The target is an HPt domain-containing protein from a Rhodospirillaceae bacterium.

Target sequence: MASEPGPAIDLDHLGIYTQGNRDLELELLTMFLPNAQGYVDAMAEQAEVVHDSEAWWMSAHSLKGVSLGVGAGQLAELAEAAELLRDGAAHRRQEQIAALRSALERVRRFVAELG

Starting nanobody, numbered sequentially along the chain: QVQLVESGGGLVQAGDSLRLSCAASGRTFSYFLSGWFRQALGKEREFVAVIDWDGDITYYTDSVKGRFTISRDNAKNTVYLQMNSLKPEDTAVYYCARELFFFIGKIRREDQYNYWGQGTQVTVSS

Predicted complex (target, then binder):
Amino acid sequence: MASEPGPAIDLDHLGIYTQGNRDLELELLTMFLPNAQGYVDAMAEQAEVVHDSEAWWMSAHSLKGVSLGVGAGQLAELAEAAELLRDGAAHRRQEQIAALRSALERVRRFVAELG
Amino acid sequence: QVQLVESGGGLVQAGDSLRLSCAASGRTFSYFLSGWFRQALGKEREFVAVIDWDGDITYYTDSVKGRFTISRDNAKNTVYLQMNSLKPEDTAVYYCARELFFFIGKIRREDQYNYWGQGTQVTVSS
Repeated sequence: MASEPGPAIDLDHLGIYTQGNRDLELELLTMFLPNAQGYVDAMAEQAEVVHDSEAWWMSAHSLKGVSLGVGAGQLAELAEAAELLRDGAAHRRQEQIAALRSALERVRRFVAELG
Repeated sequence: QVQLVESGGGLVQAGDSLRLSCAASGRTFSYFLSGWFRQALGKEREFVAVIDWDGDITYYTDSVKGRFTISRDNAKNTVYLQMNSLKPEDTAVYYCARELFFFIGKIRREDQYNYWGQGTQVTVSS
């Protein structure tokens, strides 16, 4: 993987939409976090149902979209990797959930320190 | 915030086609969920169609499947509803709606959308 970790949120990307308004950035990120958590929780439940690969893919795809929107690059990459596991083994999907949870915690800490 | 403006409505005969457009102005985001809802006189507003941020997920209410197509042009920040084989029961005010953050199991529900247009009338005569 990358030898240099990027920030949890790419503020230059988010600034395209917020024009540098910190209050708007925090508002968007505060709305993002529970939605992203909801997708990861749904995926964790779906990881135990191998034959329901469409639900897994839809959750991963949606998480990728909202992550790209706010500039959460690591989450977006992990969500894209999760899409590729729609027909994968259960333990691979469980490992991906752990990675997603870790990345989401990184974002949560970033937002807490930003505000 | 985002302001949404619908256009393309009008009076047509059964069997005709119309294309509705939903353009956005103000602060804009590329990654949004977009839906169409409609409200006939004396009825509750109902879900018609939805398209996700890149178009890979679409849903339609049963009564319009095969006749209506939702699409998006991100370069123009515009979402379309192509309505073919129109029927009198399609007569309604059509509203576009958008949401930035959505849960996949709730994308057909109007209470999941925070940004709405003012509506455009579509009237289909026999």

All structures and outcomes here come from computational prediction, and none has been measured in an experiment.

In the first trial, mutating the binder's aspartate 54 to leucine is predicted to be strongly unfavorable for binding. Asp54 sits in CDR2 and hydrogen bonds to the target's His61. Leucine is similar in size but has no polar group to make that bond, and the model can no longer place the nanobody with confidence. The lost bond is a plausible cause, though there is no reliable complex to inspect. The starting design remains the incumbent, the best design so far.

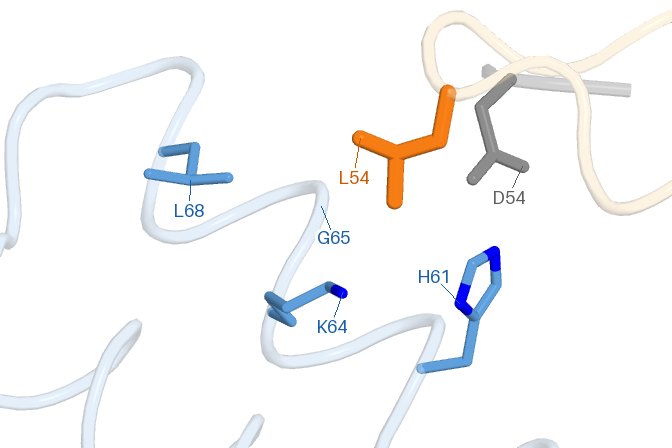
Aspartate 54 to leucine, with the old side chain in gray, the new one in orange, and target residues His61, Lys64, Gly65 and Leu68 in blue. The close-ups each come from a single predicted structure, whose polar contacts are dashed; the text goes by what most predictions agree on, which may be fewer bonds.

If phenylalanine 103 to threonine is introduced into the binder, binding is expected to improve. Phe103, in CDR3, only grazes the target's Asn35, Gly38 and Tyr39, and threonine likewise just brushes Asn35 and Tyr39. The gains appear on either side: the backbone of the binder's Phe102 picks up a hydrogen bond to target Asn35, and the binder's Ile104 settles against target Tyr39. The smaller side chain probably lets the loop sit more closely on this helix. Thr103 is carried forward.

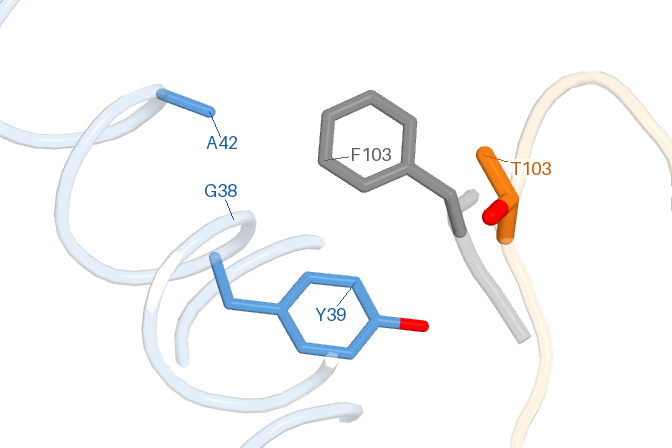
Phenylalanine 103 to threonine, beside target residues Gly38, Tyr39 and Ala42.

The glutamate 99 to glutamine substitution sharply reduces predicted affinity for the target. Neither side chain makes a lasting contact with the target from this CDR3 position, so the contacts do not explain the loss. An indirect effect on the loop's shape is possible. The incumbent is unchanged.

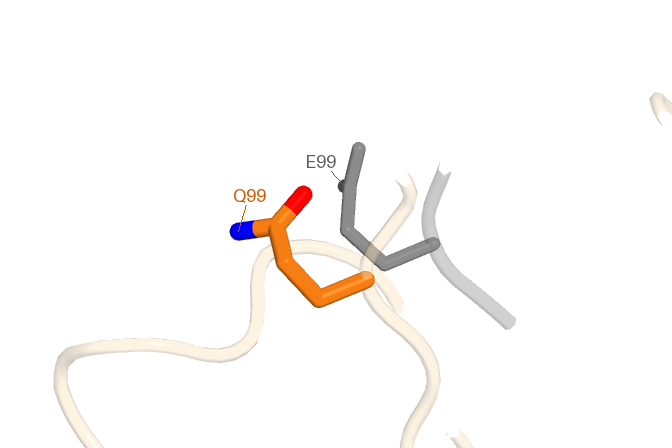
Glutamate 99 to glutamine, with no target residue near enough to be drawn.

In the computational screen, leucine 100 to tyrosine is predicted to weaken binding. Leu100 of CDR3 lightly touches the target's Leu28 and Val66, while tyrosine keeps only the glancing contact with Val66. A larger, more polar side chain may be a poorer match for the edge of this hydrophobic patch. A hydrogen bond appears between the binder's Arg27 and target Gln19, but it does not seem to compensate, and Leu100 stays.

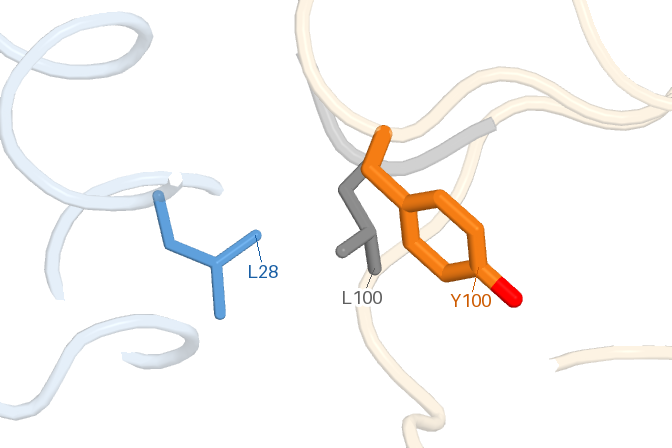
Leucine 100 to tyrosine, near target residue Leu28.

Tyrosine 115 to phenylalanine is computed to be highly unfavorable for binding. At the end of CDR3, Tyr115 just reaches the target's Tyr17. Without the hydroxyl it has no consistent target contact, and the backbone bond from the binder's Phe102 to target Asn35 also disappears. That change at a distance suggests the hydroxyl helps position the whole loop. The incumbent keeps its tyrosine.

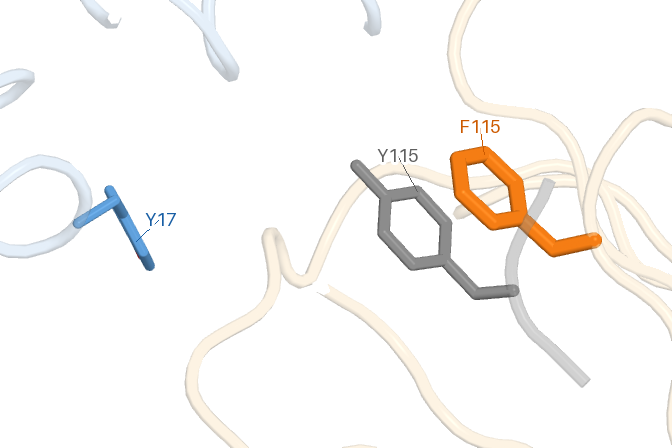
Tyrosine 115 to phenylalanine, near target residue Tyr17.

If the binder takes the mutation tryptophan 53 to aspartate, binding is expected to weaken greatly. Trp53 in CDR2 lies across the target's His61, Lys64, Gly65 and Leu68 and hydrogen bonds to the His61 backbone. A glycine leaves an open patch on a helix, well suited to a broad, flat ring. The aspartate variant yields no trustworthy binding pose, presumably because a short, charged side chain cannot cover that surface. Trp53 is retained.

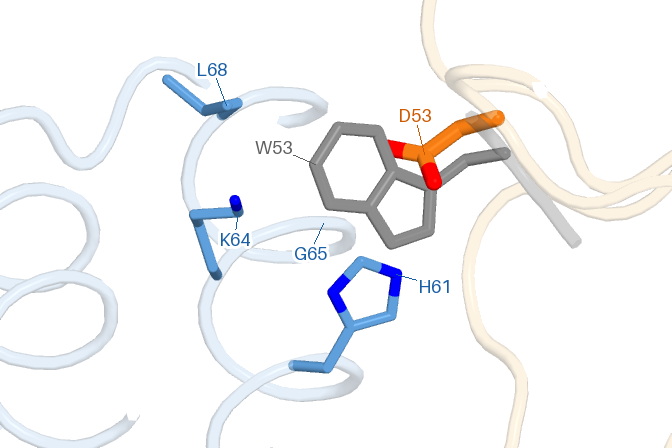
Tryptophan 53 to aspartate, with target residues His61, Lys64, Gly65 and Leu68.

The phenylalanine 29 to proline substitution greatly reduces modelled affinity. In the incumbent, this CDR1 ring nestles among the target's Leu14, Tyr17, Leu28 and Gly69, whereas proline reaches only Tyr17. Lost hydrophobic packing is the likely cost, and proline's constrained backbone may also distort the loop. The mutation is dropped.

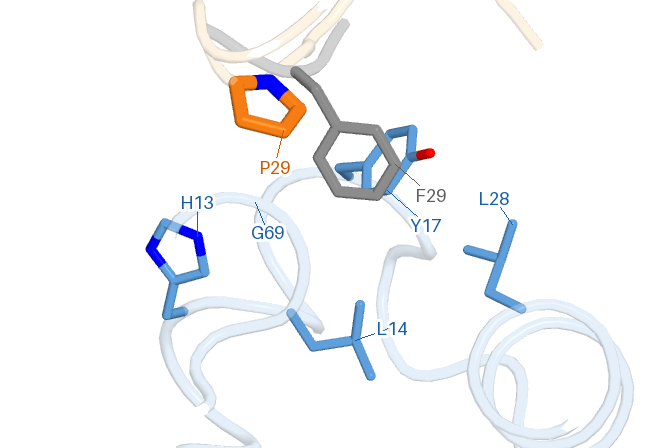
Phenylalanine 29 to proline, among target residues His13, Leu14, Tyr17, Leu28 and Gly69.

In the next trial, the binder's threonine 103 to valine is predicted to leave binding about the same. Both residues skim the target's Asn35 and Tyr39. Valine has nearly threonine's shape, with a methyl in place of the hydroxyl, so the earlier gain here probably owes more to compact size than to polarity. Thr103 stays in the incumbent.

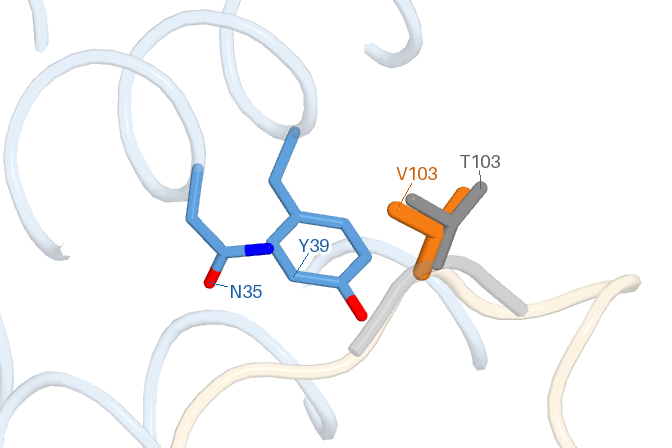
Threonine 103 to valine, beside target residues Asn35 and Tyr39.

Phenylalanine 102 to isoleucine is predicted to be very unfavorable for binding. Phe102 in CDR3 rests against the target's Ser62, and its backbone hydrogen bonds to target Asn35 and Tyr39. Isoleucine keeps only the Tyr39 bond. Elsewhere, the binder's Trp53 loses its bond to the target's His61 backbone, and the binder's Ile104 comes away from Tyr39. The ring may therefore help seat more of the nanobody than its own contacts imply. The incumbent stands.

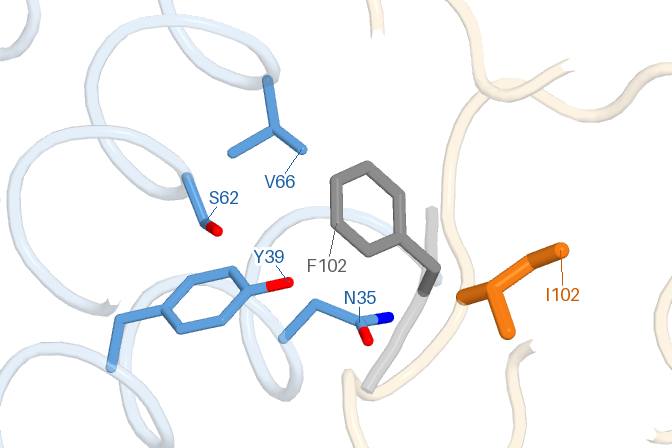
Phenylalanine 102 to isoleucine, with target residues Asn35, Tyr39, Ser62 and Val66.

If glutamate 99 to alanine is introduced into the binder, binding is expected to improve. Alanine, like glutamate, has no persistent contact with the target, so the interface offers no direct explanation. Removing the charge cannot be the whole story, since glutamine does that too and fares badly. Perhaps a small residue gives the base of CDR3 room to settle. Ala99 joins Thr103 in the incumbent.

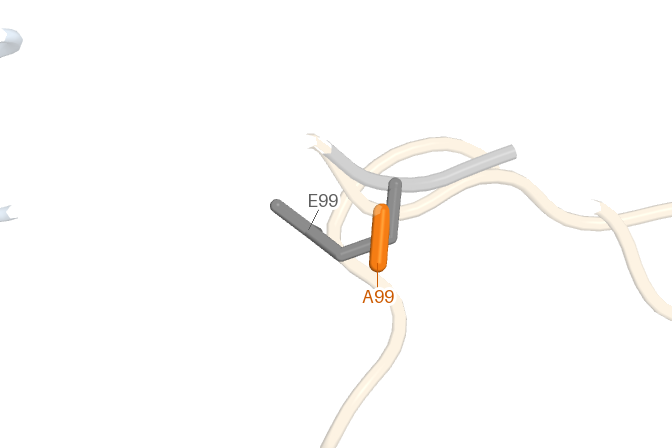
Glutamate 99 to alanine, with no target residue close enough to show.

The arginine 27 to lysine substitution reduces predicted affinity for the target. Arg27 in CDR1 lies against the target's Ile16 and Gln19, and lysine holds on to Ile16 alone. Both are positively charged, which points to arginine's longer reach and flat guanidinium group as the useful features. Arg27 is kept.

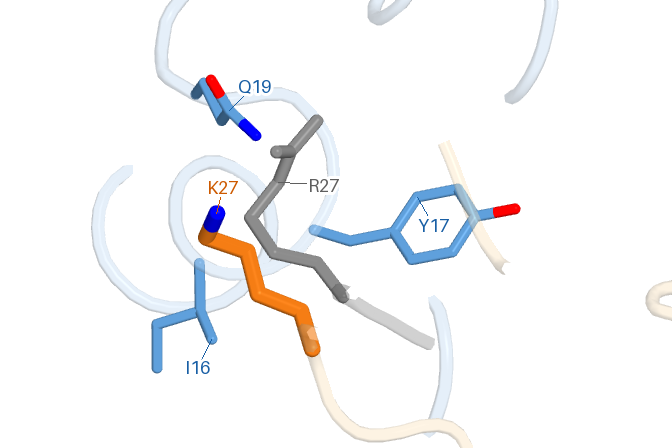
Arginine 27 to lysine, near target residues Ile16, Tyr17 and Gln19.

In the screen, isoleucine 104 to leucine is predicted to leave binding essentially unchanged. From this CDR3 position, either isomer packs against the target's Tyr39 and Met58. The site appears to accept a medium-sized hydrophobic side chain wherever it branches. The incumbent retains Ile104.

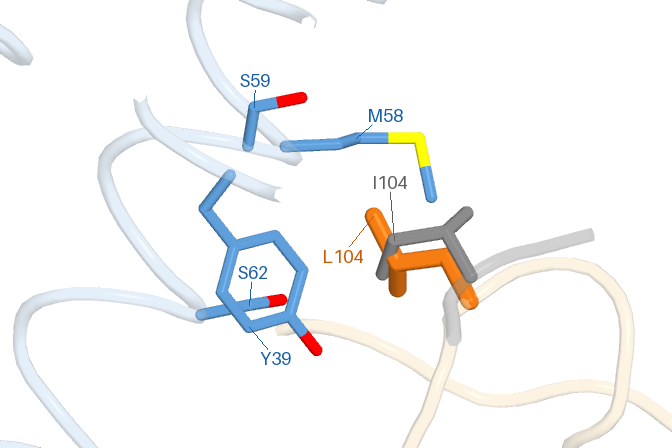
Isoleucine 104 to leucine, with target residues Tyr39, Met58, Ser59 and Ser62.

Threonine 103 to phenylalanine, which restores the binder's starting residue with Ala99 now present, is computed to be strongly unfavorable for binding. Threonine only brushes the target's Asn35 and Tyr39, while the ring presses on Asn35. Closer contact need not be better contact: together with the valine result, this suggests that bulk here interferes with how the loop sits. Thr103 remains.

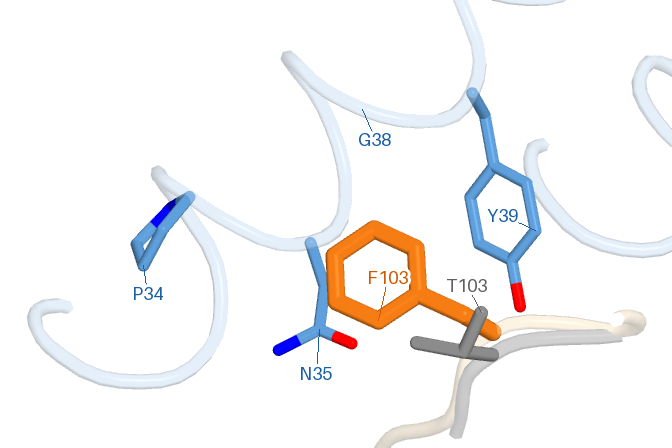
Threonine 103 to phenylalanine, beside target residues Pro34, Asn35, Gly38 and Tyr39.

If phenylalanine 102 to leucine is introduced into the binder, binding is expected to weaken substantially. Leucine preserves the backbone bond to the target's Tyr39 but gives up the one to Asn35 and the packing against Ser62. The binder's Ile104 also loses its hold on target Met58. With both leucine and isoleucine faring poorly, hydrophobicity alone seems insufficient here, and the incumbent is unchanged.

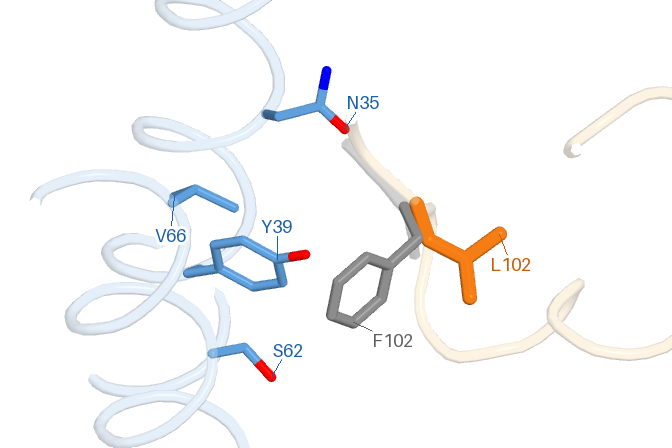
Phenylalanine 102 to leucine, with target residues Asn35, Tyr39, Ser62 and Val66.

The phenylalanine 102 to tyrosine substitution enhances predicted affinity for the target. Tyrosine keeps both backbone bonds, to the target's Asn35 and Tyr39, and the binder's Ile104 gains its own backbone bond to Tyr39. The ring no longer packs against target Ser62, and the binder's Phe29 loses contact with target Leu14. The new hydroxyl has no evident partner on the target, so the benefit may come from an aromatic ring that aligns the loop's backbone better. This variant becomes the incumbent.

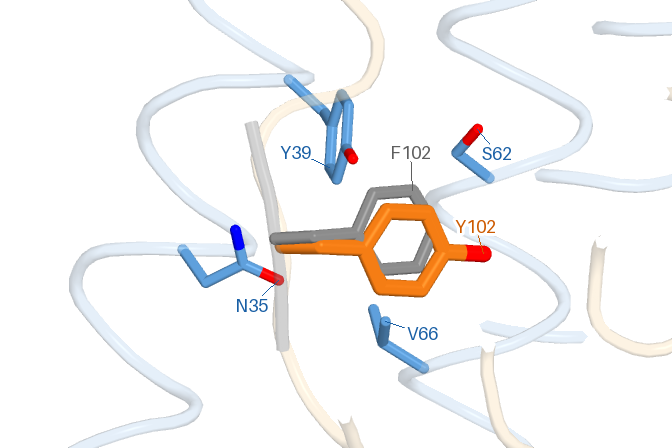
Phenylalanine 102 to tyrosine, with target residues Asn35, Tyr39, Ser62 and Val66.

The best design overall combines glutamate 99 to alanine, phenylalanine 102 to tyrosine and phenylalanine 103 to threonine, all in CDR3. It is predicted to bind far better than the starting nanobody, and its interface is modelled with confidence.

Final sequence: QVQLVESGGGLVQAGDSLRLSCAASGRTFSYFLSGWFRQALGKEREFVAVIDWDGDITYYTDSVKGRFTISRDNAKNTVYLQMNSLKPEDTAVYYCARALFYTIGKIRREDQYNYWGQGTQVTVSS

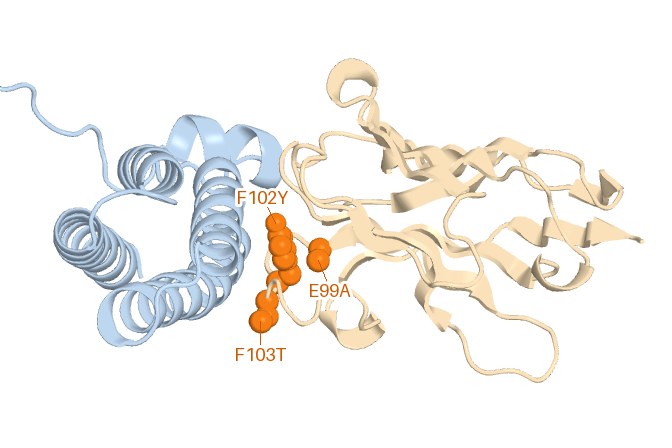
The final complex, with the target in pale blue, the binder in pale orange, and the side chains that differ from the start as orange spheres.

Against this target, the predictions favor a binder that lays aromatic side chains on the helices and supports them with hydrogen bonds. In CDR1, that means Phe29 against target Tyr17 and Leu28, with arginine preferred to lysine at position 27. In CDR2, it means Trp53 spanning the helix from target His61 to Leu68, with Asp54 bonding to His61. The binder's Tyr31, Asp52, Asp56, Ile57 and Tyr59 also line the interface, and Phe101 occupies a largely hydrophobic site that includes target Leu28, Met31, Phe32, Val66 and Val70, although no trial tests these positions.

In CDR3, the predictions favor side chains that appear to let the backbone bond to target Asn35 and Tyr39: an aromatic at 102, preferably tyrosine, and a compact threonine or valine at 103. They also prefer alanine at 99, leucine at 100 and tyrosine at 115, and accept isoleucine or leucine at 104. The binder changes they most disfavor are proline at 29, aspartate at 53, leucine at 54, glutamine at 99, branched aliphatic residues at 102, and phenylalanine at 103 or 115.